The target is a helix-turn-helix domain-containing protein from Megasphaera.

Target sequence: MGRKKRVPLNPWETAYTTREDGHYIRLGDSFLESKAVQGLNHATFRVLIQMIKACAGKKEFTFSRPYYTQKCGLQNRTVIRAVDELEEKGFIKVVHEKYSRTGNKYAWSNDWKGRK

Starting binder: SLDEELVRRAFEAARRGDRRRAERYVRLVMARGSRALLMLFEELDRSSPDVREIIMEALELADQ

All structures here are computed, and each mutation's effect is inferred from those predictions rather than measured.

Q: In the binder's fourth helix, Glu60 rests on target Thr102, and Leu61 on target Arg101 and Thr102. Before ordering glutamate 60 to methionine with leucine 61 to asparagine, should we expect them to hurt binding?

A: No, they are predicted to be essentially neutral. Met60 reaches target Thr62, Tyr99, Gly103 and Asn104, while Asn61 makes no lasting contact, so gains may offset losses. The starting design remains the current lead.

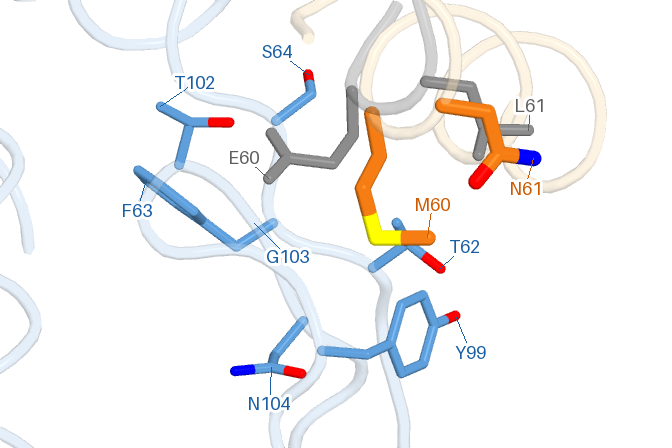
Glutamate 60 to methionine and leucine 61 to asparagine near target Tyr99 and Thr102, with old side chains gray, new ones orange and target residues blue. The close-ups each come from a single predicted structure, whose polar contacts are dashed; the discussion ignores those that don't recur across predictions.

Q: Binder Met56, in helix 4, lies against target Ser64 and Tyr67. What does methionine 56 to tryptophan do to binding?

A: It greatly impairs predicted binding, leaving no reliable pose. The rigid ring may not fit this version of the interface.

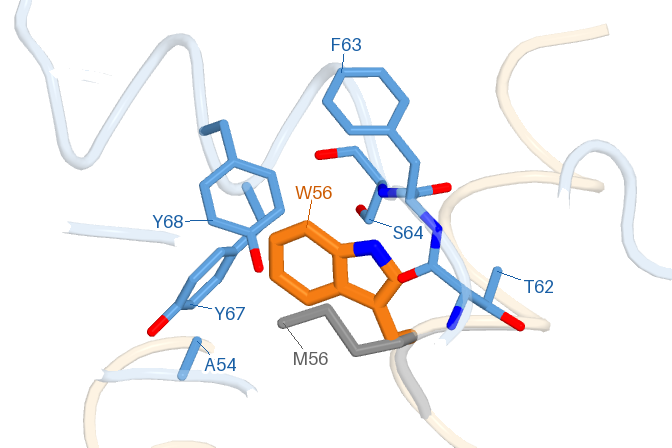
Methionine 56 to tryptophan, overlaid on the earlier pose, near target Ser64 and Tyr67.

Q: Binder Phe41, in helix 3, contacts target Tyr67 and Gln70, and binder Asp50 forms a salt bridge with target Lys58. Would skipping phenylalanine 41 to tyrosine with aspartate 50 to asparagine mean missing a better binder?

A: No, predicted binding declines, and the pose is uncertain. The added hydroxyl or the lost charge could be responsible.

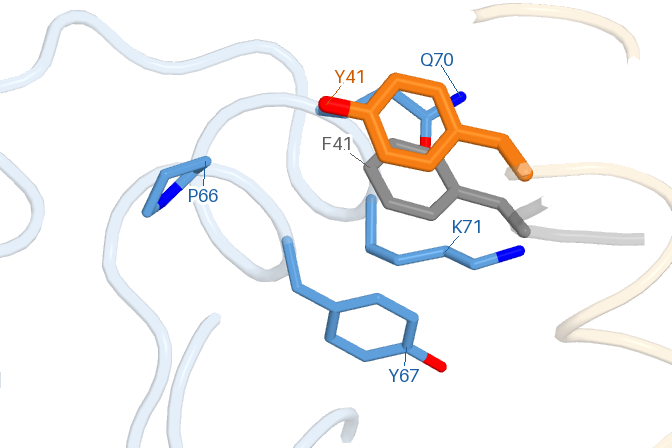
Phenylalanine 41 to tyrosine near target Tyr67 and Gln70.

Q: Binder Leu59, in helix 4, only grazes target Ser64, Pro66 and Tyr67. Does binding drop with leucine 59 to methionine?

A: Yes, it drops in the prediction. With no dependable pose and so little original contact, the cause is unclear.

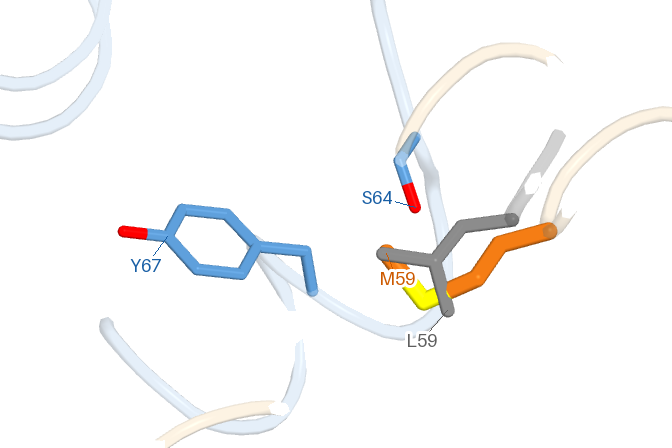
Leucine 59 to methionine near target Ser64 and Tyr67.

Q: Binder Leu61 leans on the target's loop at Arg101 and Thr102. Is binding preserved with leucine 61 to aspartate?

A: No, predicted binding is reduced, and the mutant has no clear placement. Short, charged aspartate may give up leucine's packing without replacing it.

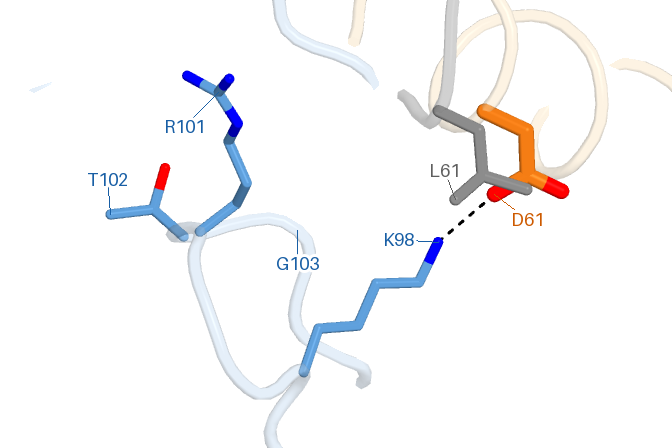
Leucine 61 to aspartate near target Arg101 and Thr102.

Q: Binder Phe41 covers target Tyr67 and Gln70. Would phenylalanine 41 to lysine hurt binding?

A: Yes, predicted binding suffers badly, with no trustworthy pose. A positive charge probably suits this packing site poorly, especially beside target Lys71.

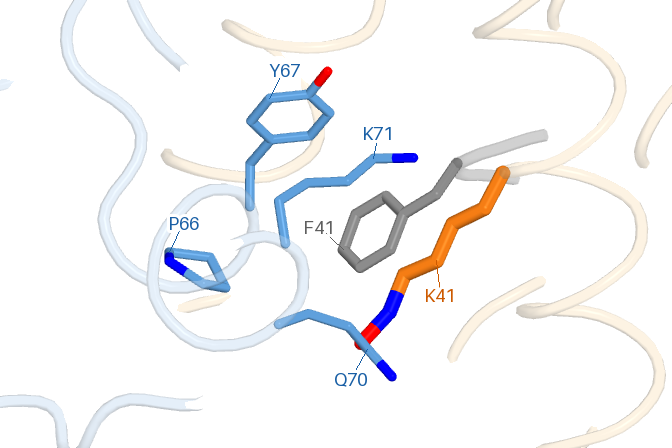
Phenylalanine 41 to lysine near target Tyr67 and Lys71.

Q: Binder Asp45, in helix 3, hydrogen-bonds to target His23 and Tyr67 and pairs with target Lys71. Binder Glu57 and Glu60 touch target Thr62 and Thr102, respectively. What follows from aspartate 45 to threonine, glutamate 57 to leucine and glutamate 60 to asparagine?

A: Modelled binding weakens, and the pose is unresolved. Losing the salt bridge is a plausible cause, but the three mutations cannot be separated.

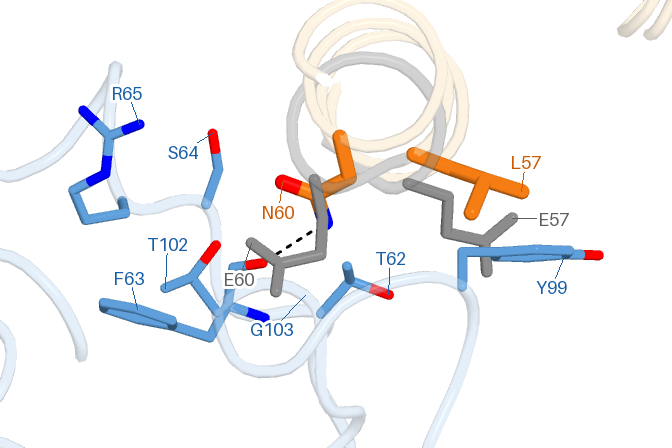
Glutamate 57 to leucine and glutamate 60 to asparagine near target Thr62 and Thr102.

Q: Binder Met56 sits against target Ser64 and Tyr67. Would leaving out methionine 56 to aspartate forfeit a better binder?

A: No, predicted binding falls steeply, and no convincing pose emerges. Aspartate likely removes nonpolar packing and buries an unpaired charge.

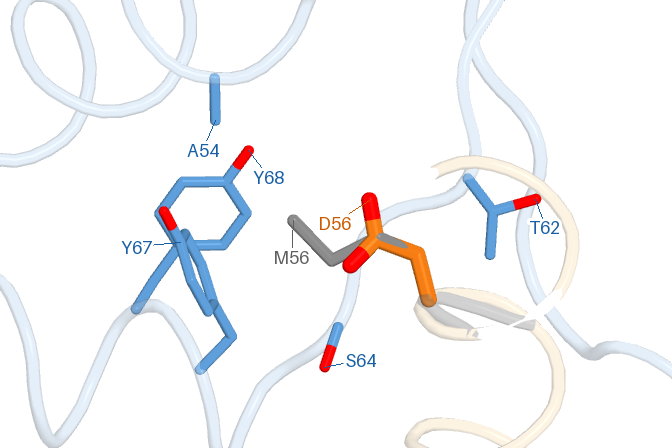
Methionine 56 to aspartate, overlaid on the earlier pose, near target Ser64 and Tyr67.

Q: Binder Glu57, in helix 4, rests on target Thr62. Does glutamate 57 to valine lower binding?

A: Yes, computed binding drops, and placement is doubtful. Valine is a poor helix former, and this position may prefer a longer, polar side chain.

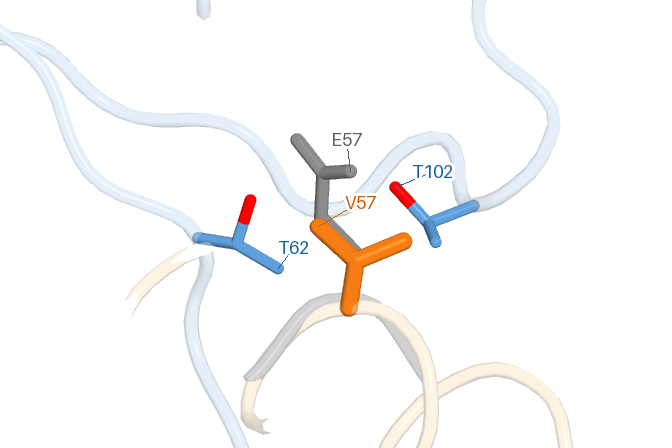
Glutamate 57 to valine near target Thr62 and Thr102.

Q: Binder Leu38 and Leu44, in helix 3, touch target Gln70 and Tyr67, respectively, and binder Glu57 touches target Thr62. Is binding preserved with leucine 38 to methionine, leucine 44 to asparagine and glutamate 57 to leucine?

A: No, it is predicted to weaken, without a settled pose. Asn44 may lose nonpolar contact, though every mutant replacing Glu57 has also declined.

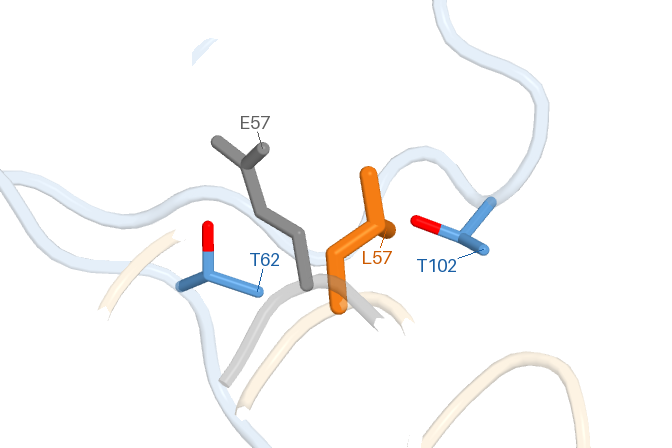
Glutamate 57 to leucine near target Thr62 and Thr102.

Q: Binder Phe41 meets target Tyr67 and Gln70, and binder Glu60 meets target Thr102. Would phenylalanine 41 to valine with glutamate 60 to asparagine hurt binding?

A: No, the pair helps in the prediction and becomes the current lead. Val41 keeps both contacts and adds target Lys71. Asn60 keeps its contact, adds target Ser64 and hydrogen-bonds to the target's Phe63 backbone. Contacts with target Lys58 and Phe61 fade. Smaller side chains may let the helices seat better, but neither mutation earns sole credit, and Asn60 also appeared in a weaker mutant.

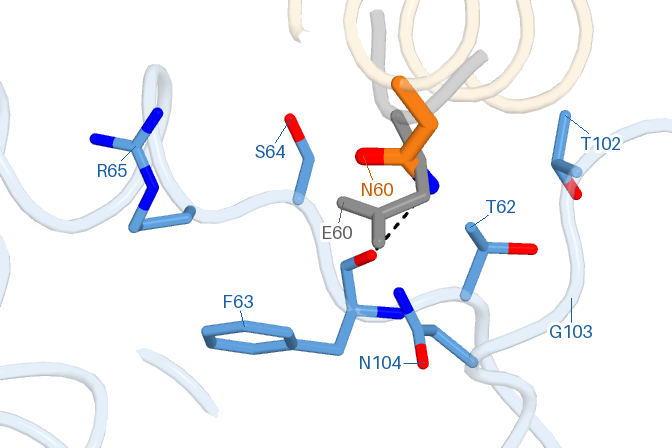
Glutamate 60 to asparagine near target Phe63, Ser64 and Thr102.

Q: In the current lead, binder Met56 contacts target Thr62, Ser64 and Tyr67. What does methionine 56 to tryptophan do here?

A: It leaves predicted binding about unchanged and is not kept. Trp56 reaches target Tyr68 and hydrogen-bonds to target Thr62, while binder Glu53 loses a bond to that threonine. The mutations at 41 and 60 apparently make this once damaging ring tolerable.

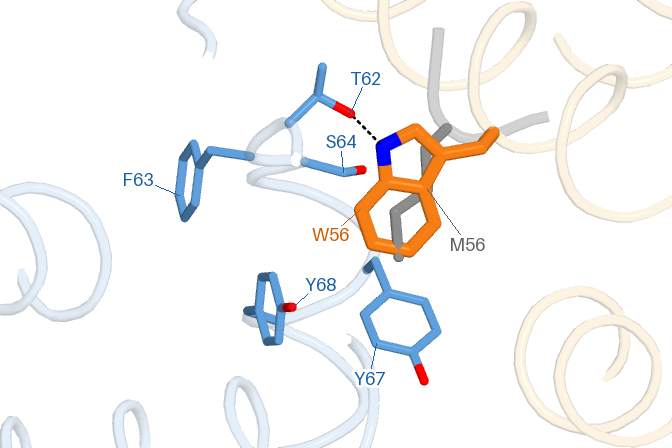
Methionine 56 to tryptophan near target Thr62, Tyr67 and Tyr68.

Q: Binder Ser34 and Leu38, in helix 3, only brush target Gln70. Would omitting serine 34 to glutamate with leucine 38 to glutamine mean missing a better binder?

A: No, the mutant is predicted to bind about the same, so the current lead stays. Both new residues remain at the fringe, probably too exposed to matter much.

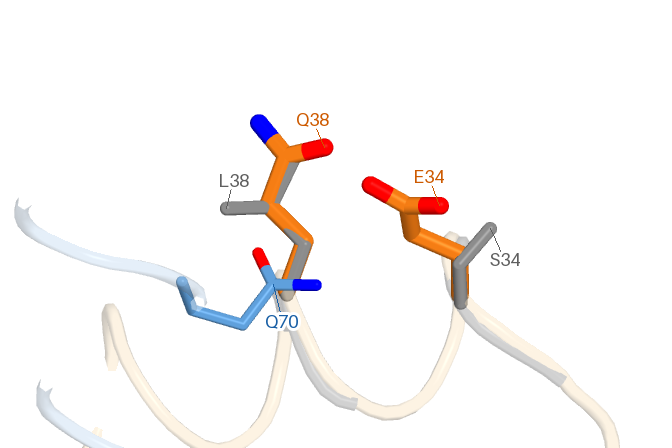
Serine 34 to glutamate and leucine 38 to glutamine near target Gln70.

Q: Binder Arg32, in helix 2, has no lasting target contact, binder Leu38 skims target Gln70, and binder Leu61 rests on target Arg101 and Thr102. Does binding drop with arginine 32 to asparagine, leucine 38 to glutamine and leucine 61 to glutamate?

A: Yes, modelled binding drops. Asn32 and Gln38 engage the target no more than before, and Glu61 loses hold of the loop. That loss may matter, but so might an effect of Asn32 on the binder's fold.

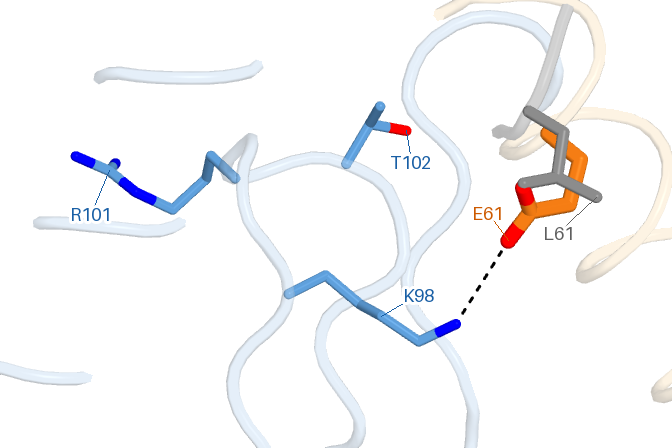
Leucine 61 to glutamate near target Arg101 and Thr102.

Q: Binder Leu38 grazes target Gln70, binder Met56 contacts target Thr62, Ser64 and Tyr67, and binder Leu61 touches target Arg101 and Thr102. Is binding preserved with leucine 38 to glutamine, methionine 56 to tryptophan and leucine 61 to isoleucine?

A: It is predicted to improve, making this the current lead. Gln38 stays peripheral and Ile61 keeps the loop contacts. Trp56 adds target Tyr68 and a hydrogen bond to target Thr62, and binder Asn60 bonds to target Ser64. Tryptophan alone was neutral, so the gain may depend on the combination.

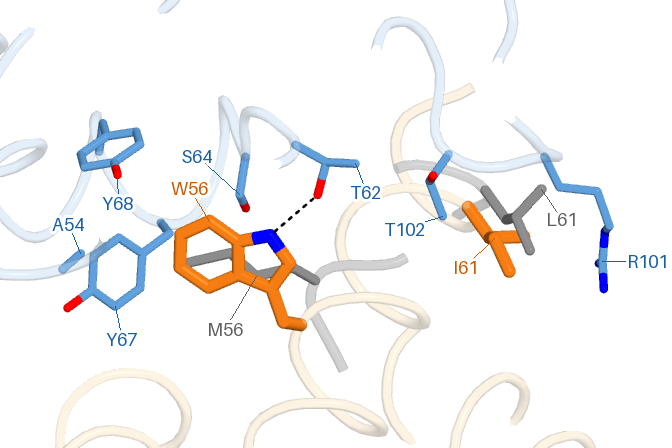
Methionine 56 to tryptophan and leucine 61 to isoleucine near target Thr62, Tyr68 and Arg101.

Q: Binder Ile61 lies against target Arg101 and Thr102. Would isoleucine 61 to glutamate hurt binding?

A: No, it helps predicted binding and becomes the current lead. Glu61 forms hydrogen bonds with target Arg101 involving both residues' backbones, although binder Glu23, Glu57 and Gln64 lose contacts with that loop. Glutamate made no such bonds in the earlier mutant, so the benefit seems to depend on the surrounding residues.

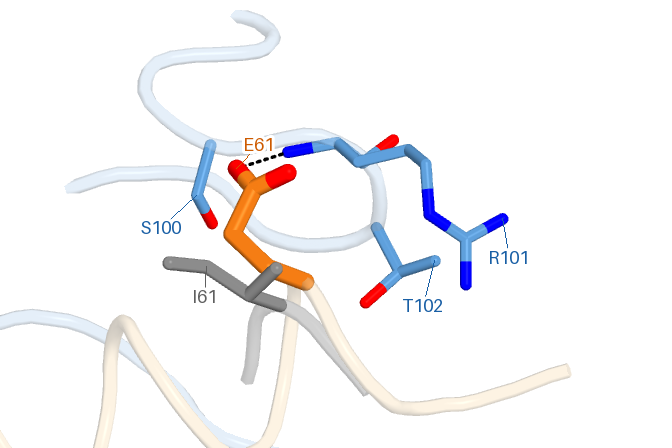
Isoleucine 61 to glutamate near target Ser100, Arg101 and Thr102.

Q: Binder Arg20, in helix 2, now has no persistent target contact, and binder Leu59 touches target Pro66. What do arginine 20 to glutamate and leucine 59 to methionine do?

A: They leave computed binding essentially unchanged and are not kept. Glu20 finds no partner, and Met59 adds target Tyr67, apparently to little effect.

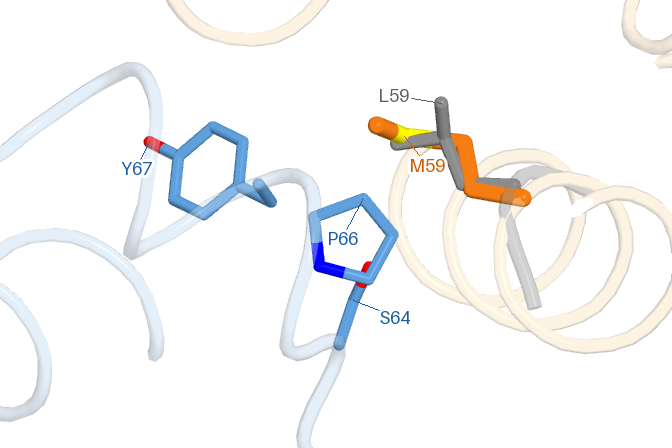
Leucine 59 to methionine near target Pro66 and Tyr67.

Q: Binder Gln38 now hydrogen-bonds to target Gln70, binder Val41 contacts target Tyr67, Gln70 and Lys71, and binder Trp56 spans target Ala54, Cys55, Thr62, Ser64 and Tyr67. Would passing over glutamine 38 to leucine, valine 41 to phenylalanine and tryptophan 56 to aspartate mean missing a better binder?

A: No, predicted binding falls sharply, leaving no credible pose. Asp56 is the likeliest cause, having been very damaging alone, though the two reversions may contribute.

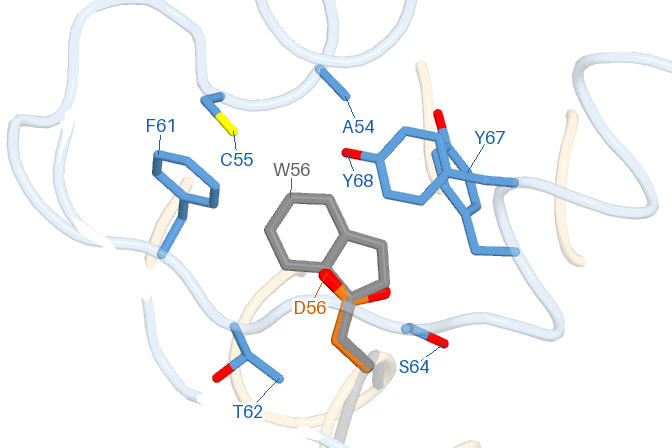
Tryptophan 56 to aspartate, overlaid on the earlier pose, near target Ala54, Thr62 and Tyr67.

The best design carries Gln38, Val41, Trp56, Asn60 and Glu61. It has a confidently modelled interface and is predicted to bind far better than the start.

Final binder: SLDEELVRRAFEAARRGDRRRAERYVRLVMARGSRALQMLVEELDRSSPDVREIIWEALNEADQ

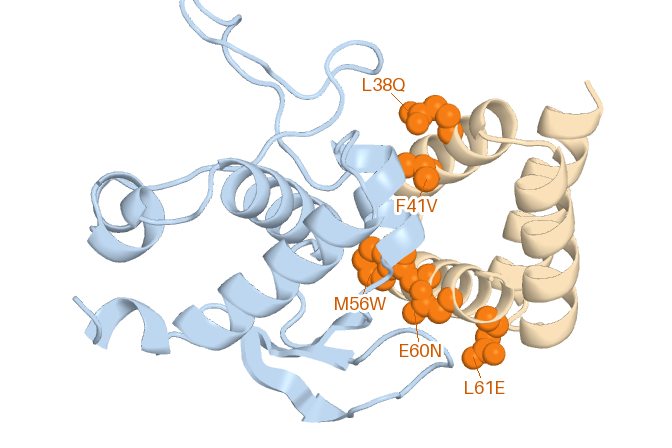
The final complex, with the target pale blue, the binder pale orange and side chains that differ from the start as orange spheres.

The predictions favor nonpolar packing around target Tyr67, supplied by a compact valine at binder position 41, leucine at 44 and a large side chain at 56. Tryptophan suits 56 once Val41 and Asn60 are present. They also favor polar partners for the target's loops: binder Asn60 for target Phe63, Ser64 and Ser100, and, with the other mutations in place, binder Glu61 for target Arg101.

Binder Asp45, Asp50 and Asp63 pair with target Lys71, Lys58 and Arg65, respectively, and binder Glu53 hydrogen-bonds to target Thr62, though none was tested alone. The predictions argue most strongly against lysine at binder position 41 and aspartate at 56, and also against valine at 57 and aspartate at 61 in the starting design.